# A nanobody against a Burkholderiaceae bacteriophage protein

The target is a bacteriophage protein from Burkholderiaceae, or possibly one domain of it.

Target sequence: MKIPGIEVGAVDPSWRMRTRPWLDMKTLKPVYSIEVREPEKKVWANIYTKDKGLMRFKTEQEAKAFFDGLKEKHHG

Starting nanobody: EVQLVESGGGLVQPGGSLTLSCAASGSTFSIDSMAWYRQAPGKKRELVAEIFGDGKTEYMDSVKGRFTISRDNAKNSVYLQMNSLRAEDTAVYYCAAGERDGEYSSFLHWGQGTLVTVSS

In silico complex, binder last:
């Protein structure tokens, strides 16, 4: 895999966040991953899980809601 | 940085053929997916065809059997052979290149477009 990634449990919810679009070649519809970047770093990394790989969401709103949920769990 | 340059567009009669070409240059080692998109006036840009580094292809339904995408990895080039052209194929055609993860593609680089006009 050439794509920079970080496991979801290692994500600090205070980091910079953005959504990244992908085309699902089976459905030809967009899906969205979440990229994060430590403030002092230059490289964005996609959030993944060990079981399922890169996390993908049907809408940007769902992706943002997931990331916001990480902030709630970290109470930070 | 990656630059994409399309060529081969023009005016053609219905039923005619055209071959579009797209050459990629620059830092191309990270490119795993190349595609053609098109945009007709007043419509959204839509995927026409995609080809992966392993040669696997996908086409939109309306062009299956008429268009063929191919790739020359040594030249970092992708081609679109368009046969049996119809008026509805009139559009600006864009070359796109990007990364692949499984059955998903994320297109990071786009050409400036080449106009194809199908008219009597």
């Amino acid at each position: 895999m050439k794509i920079p990634g970080i496991e979801v449990g290692a994500v600090d919810p205070s980091w910079r966040m953005r959504t990244r679009p992908w085309l699902d070649m089976k459905t030809l519809k967009p899906v969205y991953s979440i990229e994060v970047r430590e403030p002092e770093k230059k490289v964005w990394a996609n959030i993944y899980t060990k079981d399922k790989g890169l996390m993908r969401f049907k809408t940007e709103q769902e992706a943002k809601a997931f990331f916001d949920g990480l902030k709630e769990k970290h109470h930070g | 940085e990656v630059q994409l340059v399309e060529s081969g567009g023009g005016l053609v009669q219905p039923g005619g053929s055209l071959t579009l070409s797209c050459a990629a240059s620059g830092s191309t080692f990270s490119i795993d997916s190349m595609a053609w998109y098109r945009q007709a006036p007043g419509k959204k840009r839509e995927l026409v065809a995609e080809i992966f580094g392993d040669g696997k292809t996908e086409y939109m339904d309306s062009v299956k059997g008429r268009f063929t995408i191919s790739r020359d990895n040594a030249k970092n080039s992708v081609y679109l052979q368009m046969n049996s052209l119809r008026a509805e194929d009139t559009a600006v055609y864009y070359c796109a290149a990007g990364e692949r993860d499984g059955e998903y593609s994320s297109f990071l680089h786009w050409g400036q477009g080449t106009l194809v006009t199908v008219s009597s």

The site centres on the target strand from Arg20 to Asp24, which includes the aromatic Trp22, with Ile3, Met25, Lys26, Val31 and Arg56 nearby. The starting nanobody engages it mainly through CDR3, its third binding loop, while CDR2 rests against target Met25. Residues are numbered sequentially along each chain, not by an antibody scheme.

All structures and effects on binding are computed estimates, not measurements. Each round modifies the incumbent, the best design so far, and its substitutions carry forward only if the variant replaces it.

## Round 1: Tyr29, Asp30, Ile100

Tyrosine in place of Phe29, aspartate in place of Ser30 and isoleucine in place of Arg100 greatly weaken the predicted interaction. In the incumbent, the two CDR1 residues make no consistent contact, and Arg100 in CDR3 only grazes target Ile3 and Trp22. The variant cannot be placed reliably on the target, which these sparse contacts do not explain.

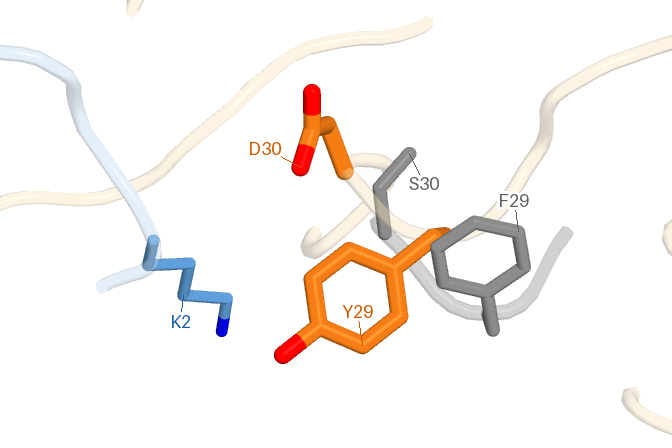
Aspartate in place of Ser30 and tyrosine in place of Phe29, with target Lys2; old side chains are gray, new ones orange and target residues blue. These views use one predicted model apiece and draw its polar contacts as dashes; the text follows the consensus of the predictions, so the two can differ.

## Round 2: Asn33, Trp104, Arg105

With asparagine in place of Ser33, tryptophan in place of Tyr104 and arginine in place of Ser105, the nanobody is expected to bind far less tightly. Ser33 has no regular partner, but Tyr104 lies against target Trp22, Asp24, Val31 and Arg56, and Ser105 pairs its backbone with target Leu23. No dependable complex emerges; the larger side chains may crowd this stretch of CDR3.

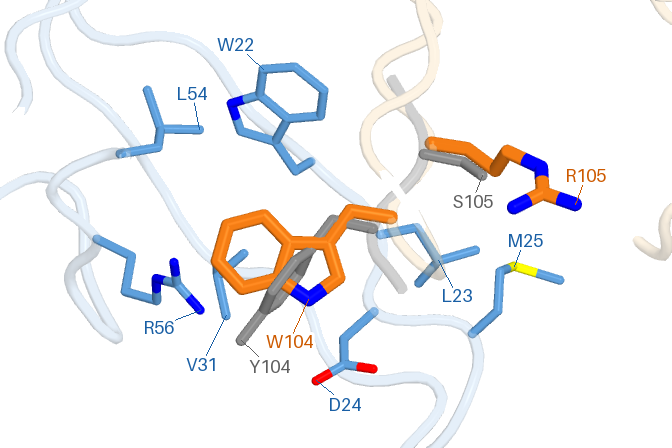
Tryptophan in place of Tyr104 and arginine in place of Ser105, with target Trp22, Leu23 and Arg56.

## Round 3: Leu58, Trp99, Val105

In predicted binding, leucine in place of Glu58, tryptophan in place of Glu99 and valine in place of Ser105 are an improvement, and the variant becomes the incumbent. Position 99 in CDR3 trades a salt bridge with target Arg20 for packing against target Ile3, Pro4, Arg20 and Trp22, while binder Asp101 loses touch with Ile3.

Val105 keeps the backbone hydrogen bond and adds contact with target Met25, which position 58 in CDR2 still touches. Better coverage of nonpolar surface probably helps, though no single substitution can take the credit.

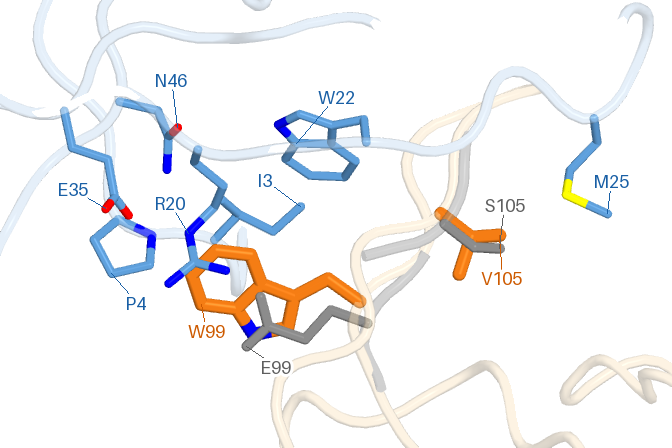
Tryptophan in place of Glu99 and valine in place of Ser105, with target Ile3, Arg20, Trp22 and Met25.

## Round 4: Arg101, Ala104

Arginine in place of Asp101 and alanine in place of Tyr104 bring a large loss in modelled complex formation. Asp101 forms a salt bridge with target Arg56 in the incumbent; the variant has no credible binding position. Arginine would bring like charges together, and alanine would remove the ring that packs beside them.

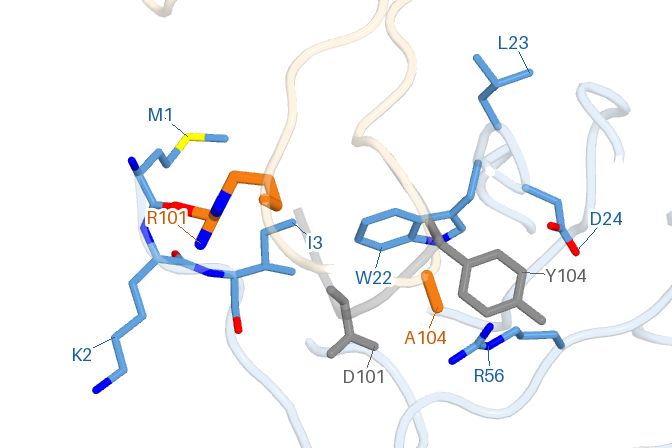
Alanine in place of Tyr104 and arginine in place of Asp101, with target Trp22, Asp24 and Arg56.

## Round 5: Glu30, Thr104, Val106

Glutamate in place of Ser30, threonine in place of Tyr104 and valine in place of Ser106 sharply weaken the computed interaction. The incumbent's Ser30 touches target Lys2, and its Ser106 hydrogen-bonds to target Arg20 and the Pro21 backbone. The variant's placement is uncertain, plausibly because CDR3 loses both an aromatic ring and the hydroxyl at 106.

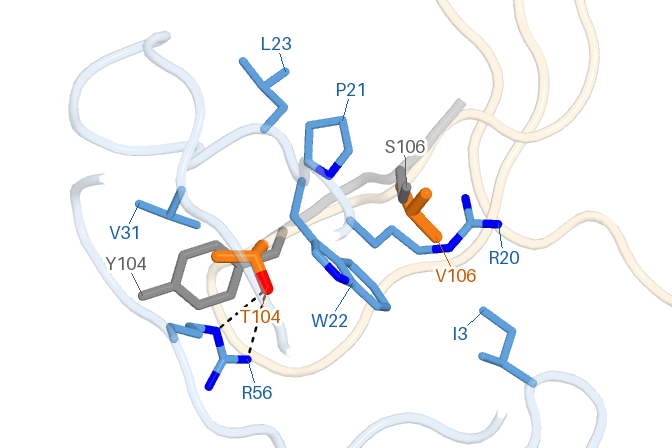
Threonine in place of Tyr104 and valine in place of Ser106, with target Arg20, Pro21 and Trp22.

## Round 6: Ile30, Phe99, Tyr106

The variant with isoleucine in place of Ser30, phenylalanine in place of Trp99 and tyrosine in place of Ser106 is predicted to bind much less tightly. It finds no convincing arrangement on the target. Tyrosine retains a hydroxyl, but probably holds it too far out to reproduce the bonds of Ser106.

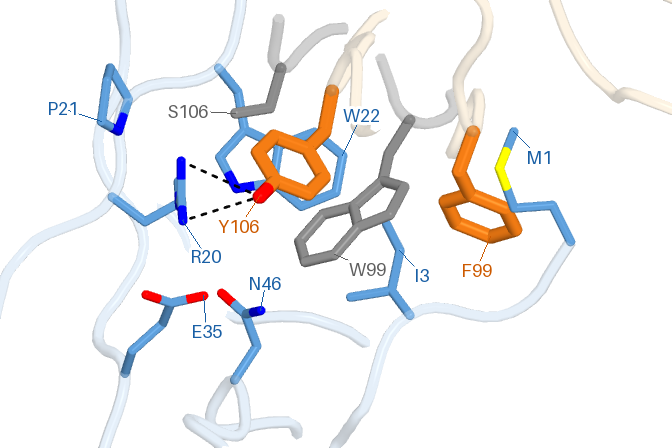
Tyrosine in place of Ser106 and phenylalanine in place of Trp99, with target Ile3, Arg20 and Trp22.

## Round 7: Asn32, Arg52, Leu99

Asparagine in place of Asp32, arginine in place of Phe52 and leucine in place of Trp99 improve predicted binding, and all three carry forward. Positions 32 in CDR1 and 52 in CDR2 make no lasting contact before or after, and of tryptophan's partners Leu99 retains only target Ile3. Elsewhere, binder Phe29 now meets target Met1, and framework Met60 meets target Leu28, so the benefit may be indirect.

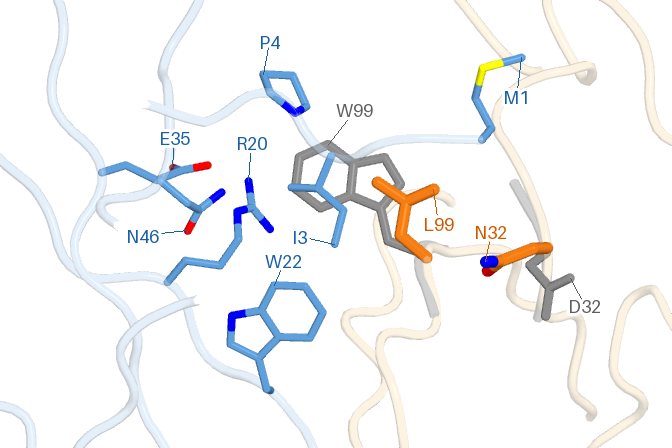
Leucine in place of Trp99 and asparagine in place of Asp32, with target Ile3, Arg20 and Trp22.

## Round 8: Tyr29, Gln104, Ala106

For tyrosine in place of Phe29, glutamine in place of Tyr104 and alanine in place of Ser106, the predicted consequence is a large loss. Position 29 lets go of target Met1, and Ala106 forfeits the hydrogen bonds to target Arg20 and Pro21. Gln104 keeps tyrosine's neighbours and adds hydrogen bonds to target Asp24 and Arg56, apparently without compensating.

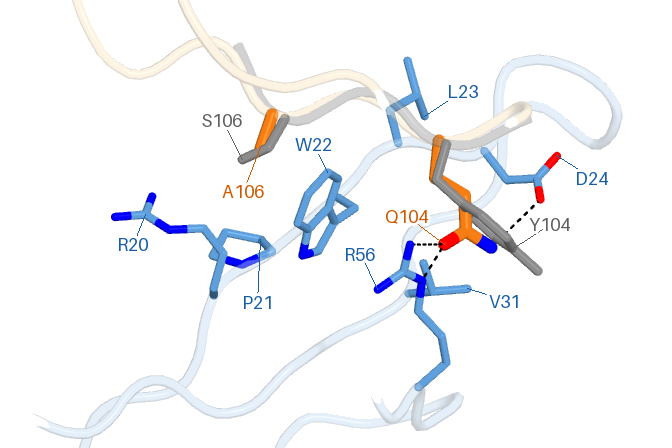
Glutamine in place of Tyr104 and alanine in place of Ser106, with target Arg20, Asp24 and Arg56.

## Round 9: Trp99, Thr106

Tryptophan in place of Leu99 and threonine in place of Ser106 strengthen the modelled interaction, giving a new incumbent. The broad indole covers target Lys2, Ile3 and Trp22, where leucine reaches only Ile3. Threonine adds a methyl group while preserving serine's packing and its hydrogen bonds to target Arg20 and Pro21. Either substitution, or both, could supply the gain.

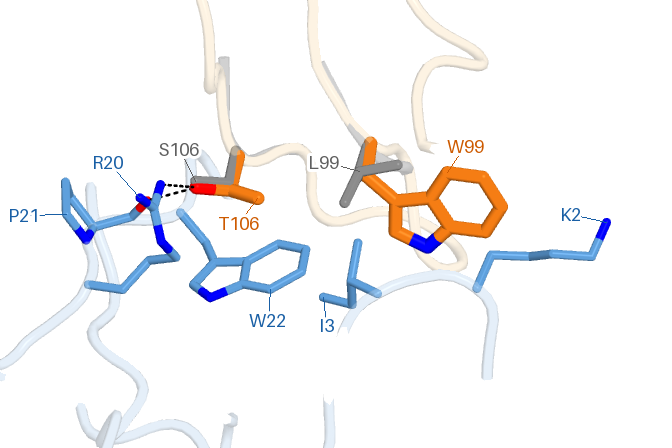
Threonine in place of Ser106 and tryptophan in place of Leu99, with target Lys2, Ile3, Arg20 and Trp22.

## Round 10: Lys100, Tyr105

With lysine in place of Arg100 and tyrosine in place of Val105, binding is expected to be far weaker. Both original residues lean on target Met25. Lysine scarcely reaches it, and tyrosine keeps only the backbone bond to target Leu23. Binder Glu50 and Met60 also lose target Met25 and Leu28 respectively, suggesting that this whole flank loosens.

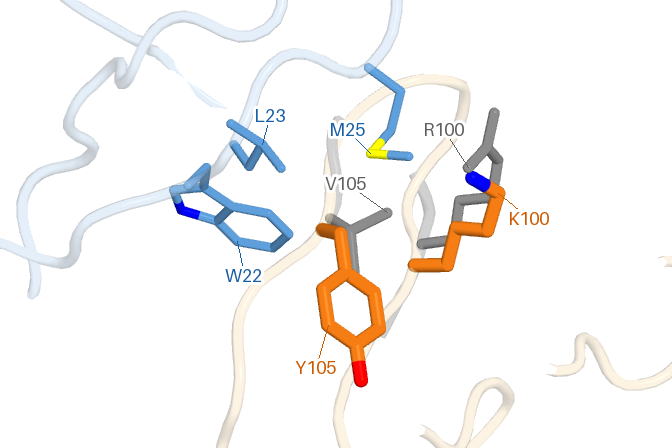
Tyrosine in place of Val105 and lysine in place of Arg100, with target Trp22, Leu23 and Met25.

## Round 11: Asp30, Tyr103, Tyr108

Aspartate in place of Ser30 and tyrosine in place of both Glu103 and Leu108 leave predicted binding about level, so the incumbent stays. Position 30 loses a hydrogen bond to the target Lys2 backbone. In CDR3, Tyr103 preserves glutamate's contacts with target Met25 and Lys26, while Tyr108 turns a glancing touch on target Arg20 into packing against it and Ile3. The changes may offset each other.

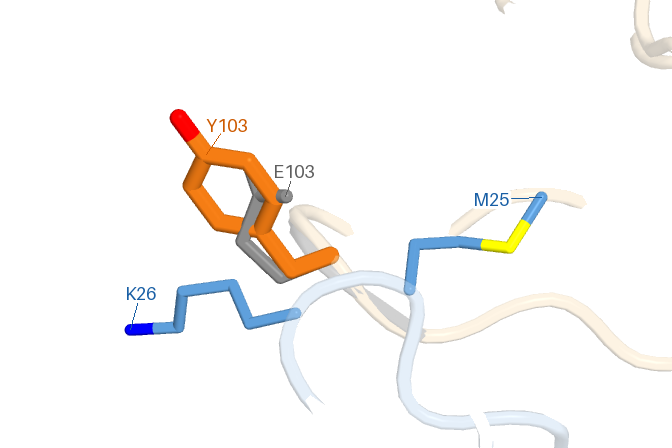
Tyrosine in place of Glu103, with target Met25 and Lys26.

## Round 12: Lys100, Arg103

Lysine in place of Arg100 and arginine in place of Glu103 bring a loss in computed binding. Arg103 retains the backbone bond to target Met25 and gains a salt bridge with target Asp24, but sits near the positive target Lys26. That repulsion, with the loss of Met25 contact at position 100, may outweigh the new bridge.

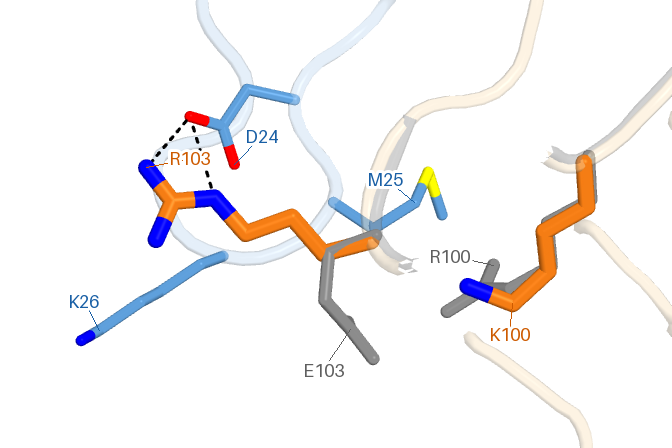
Arginine in place of Glu103 and lysine in place of Arg100, with target Asp24, Met25 and Lys26.

## Round 13: Glu101, Asp104, Arg105

Glutamate in place of Asp101, aspartate in place of Tyr104 and arginine in place of Val105 severely weaken the predicted interaction. No trustworthy binding geometry results. Glu101 conserves its charge, but Asp104 would put an acid beside target Asp24, and Arg105 a charge beside the nonpolar target Met25.

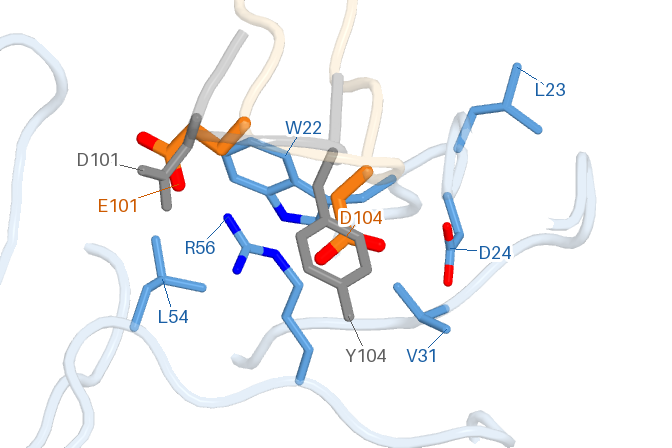
Aspartate in place of Tyr104 and glutamate in place of Asp101, overlaid on the incumbent's pose, with target Trp22, Asp24 and Arg56.

## Round 14: Glu99, Phe104

The variant with glutamate in place of Trp99 and phenylalanine in place of Tyr104 is expected to bind less tightly. Glu99 hydrogen-bonds to the backbone of target Lys2 and Ile3 but leaves target Trp22. Phe104 keeps all of tyrosine's packing partners. The cost may lie in the missing indole, the missing hydroxyl or both.

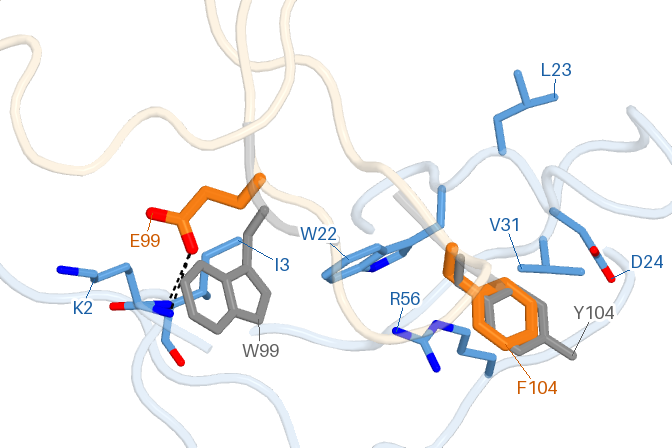
Phenylalanine in place of Tyr104 and glutamate in place of Trp99, with target Lys2, Ile3 and Trp22.

## Round 15: Val101, Gln104, Trp106

In modelled binding, valine in place of Asp101, glutamine in place of Tyr104 and tryptophan in place of Thr106 are a long step backward. Position 101 exchanges its salt bridge with target Arg56 for a backbone hydrogen bond, and position 106 loses its bonds to target Arg20 and Pro21. Gln104 again bonds to target Asp24 and Arg56, but the nanobody shifts, perhaps to accommodate Trp106.

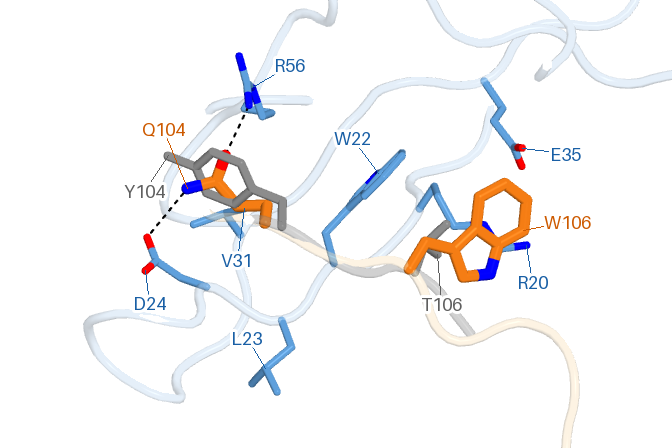
Glutamine in place of Tyr104 and tryptophan in place of Thr106, with target Arg20, Trp22 and Arg56.

## Round 16: Ser58, Met104

For serine in place of Leu58 and methionine in place of Tyr104, the predicted consequence is a loss. The short serine only brushes target Met25, and position 104 no longer touches target Asp24. Binder Asp101 loses its salt bridge and binder Met60 its packing, which suggests that the replaced residues also help position other contacts.

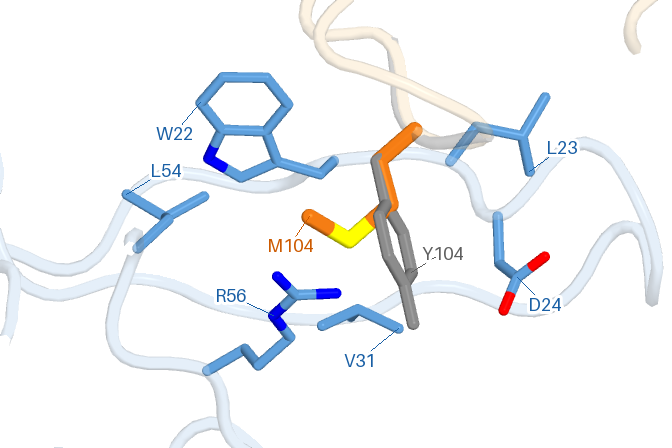
Methionine in place of Tyr104, with target Trp22, Asp24, Val31 and Arg56.

## Round 17: Ile101, Phe104, Val106

Isoleucine in place of Asp101, phenylalanine in place of Tyr104 and valine in place of Thr106 greatly weaken the computed interaction. Packing persists at all three positions, but the salt bridge with target Arg56 and the hydrogen bonds to target Arg20 and Pro21 disappear. Nonpolar contact alone seems a poor substitute for these polar groups.

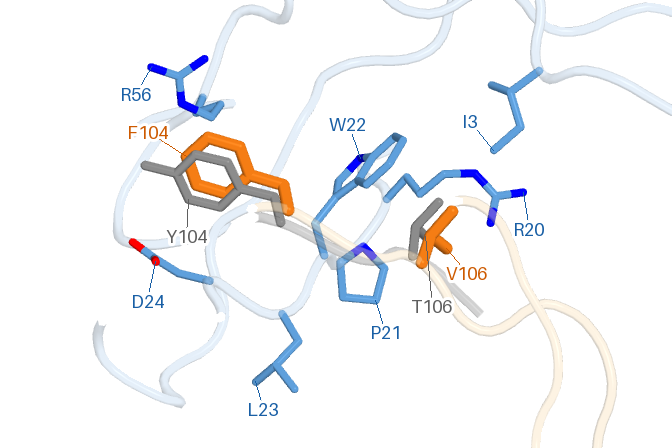
Phenylalanine in place of Tyr104 and valine in place of Thr106, with target Arg20, Pro21 and Arg56.

## Round 18: Tyr100, Ser105

With tyrosine in place of Arg100 and serine in place of Val105, the nanobody is predicted to bind less tightly. Both positions keep their contacts, and binder Tyr104 gains target Leu23. However, binder Met60, Asp101 and Glu103 stop packing against target Leu28, Trp22 and Lys26 respectively, and Glu103 approaches the like-charged target Asp24. The penalty may arise from these secondary changes.

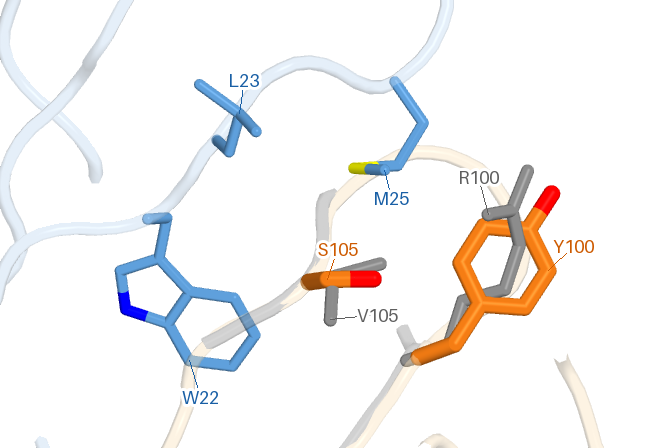
Serine in place of Val105 and tyrosine in place of Arg100, with target Trp22, Leu23 and Met25.

## What the target wants from a binder

The best design is that of round 9, predicted to bind far better than the start. It carries Asn32, Arg52, Leu58, Trp99, Val105 and Thr106.

Final sequence: EVQLVESGGGLVQPGGSLTLSCAASGSTFSINSMAWYRQAPGKKRELVAEIRGDGKTLYMDSVKGRFTISRDNAKNSVYLQMNSLRAEDTAVYYCAAGWRDGEYVTFLHWGQGTLVTVSS

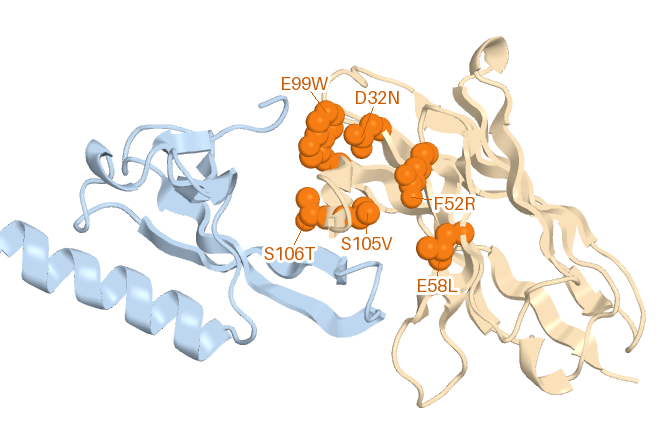
The final complex, with the target pale blue, the binder pale orange and side chains that differ from the start as orange spheres.

The predictions favour a CDR3 whose backbone pairs with target Met25 and Leu23 through positions 103 and 105. Around this pairing they favour aspartate at 101 facing target Arg56, tyrosine at 104 across target Trp22 and its neighbours, and a small hydroxyl residue, threonine or serine, at 106 for target Arg20 and Pro21.

On the flanks they favour nonpolar packing: tryptophan at 99 against target Ile3 and Trp22, with leucine also workable, and Leu58 and Val105 against target Met25. Binder Arg100 touches that methionine too, and every variant replacing it fares worse. Positions 103 and 108 appear more tolerant, accepting tyrosine.

Because substitutions always come in groups, these preferences remain inferences. Within that limit, the predictions argue against replacing Tyr104, removing the acid at 101, putting bulky residues at 105 or 106, or giving up the hydroxyl at 106.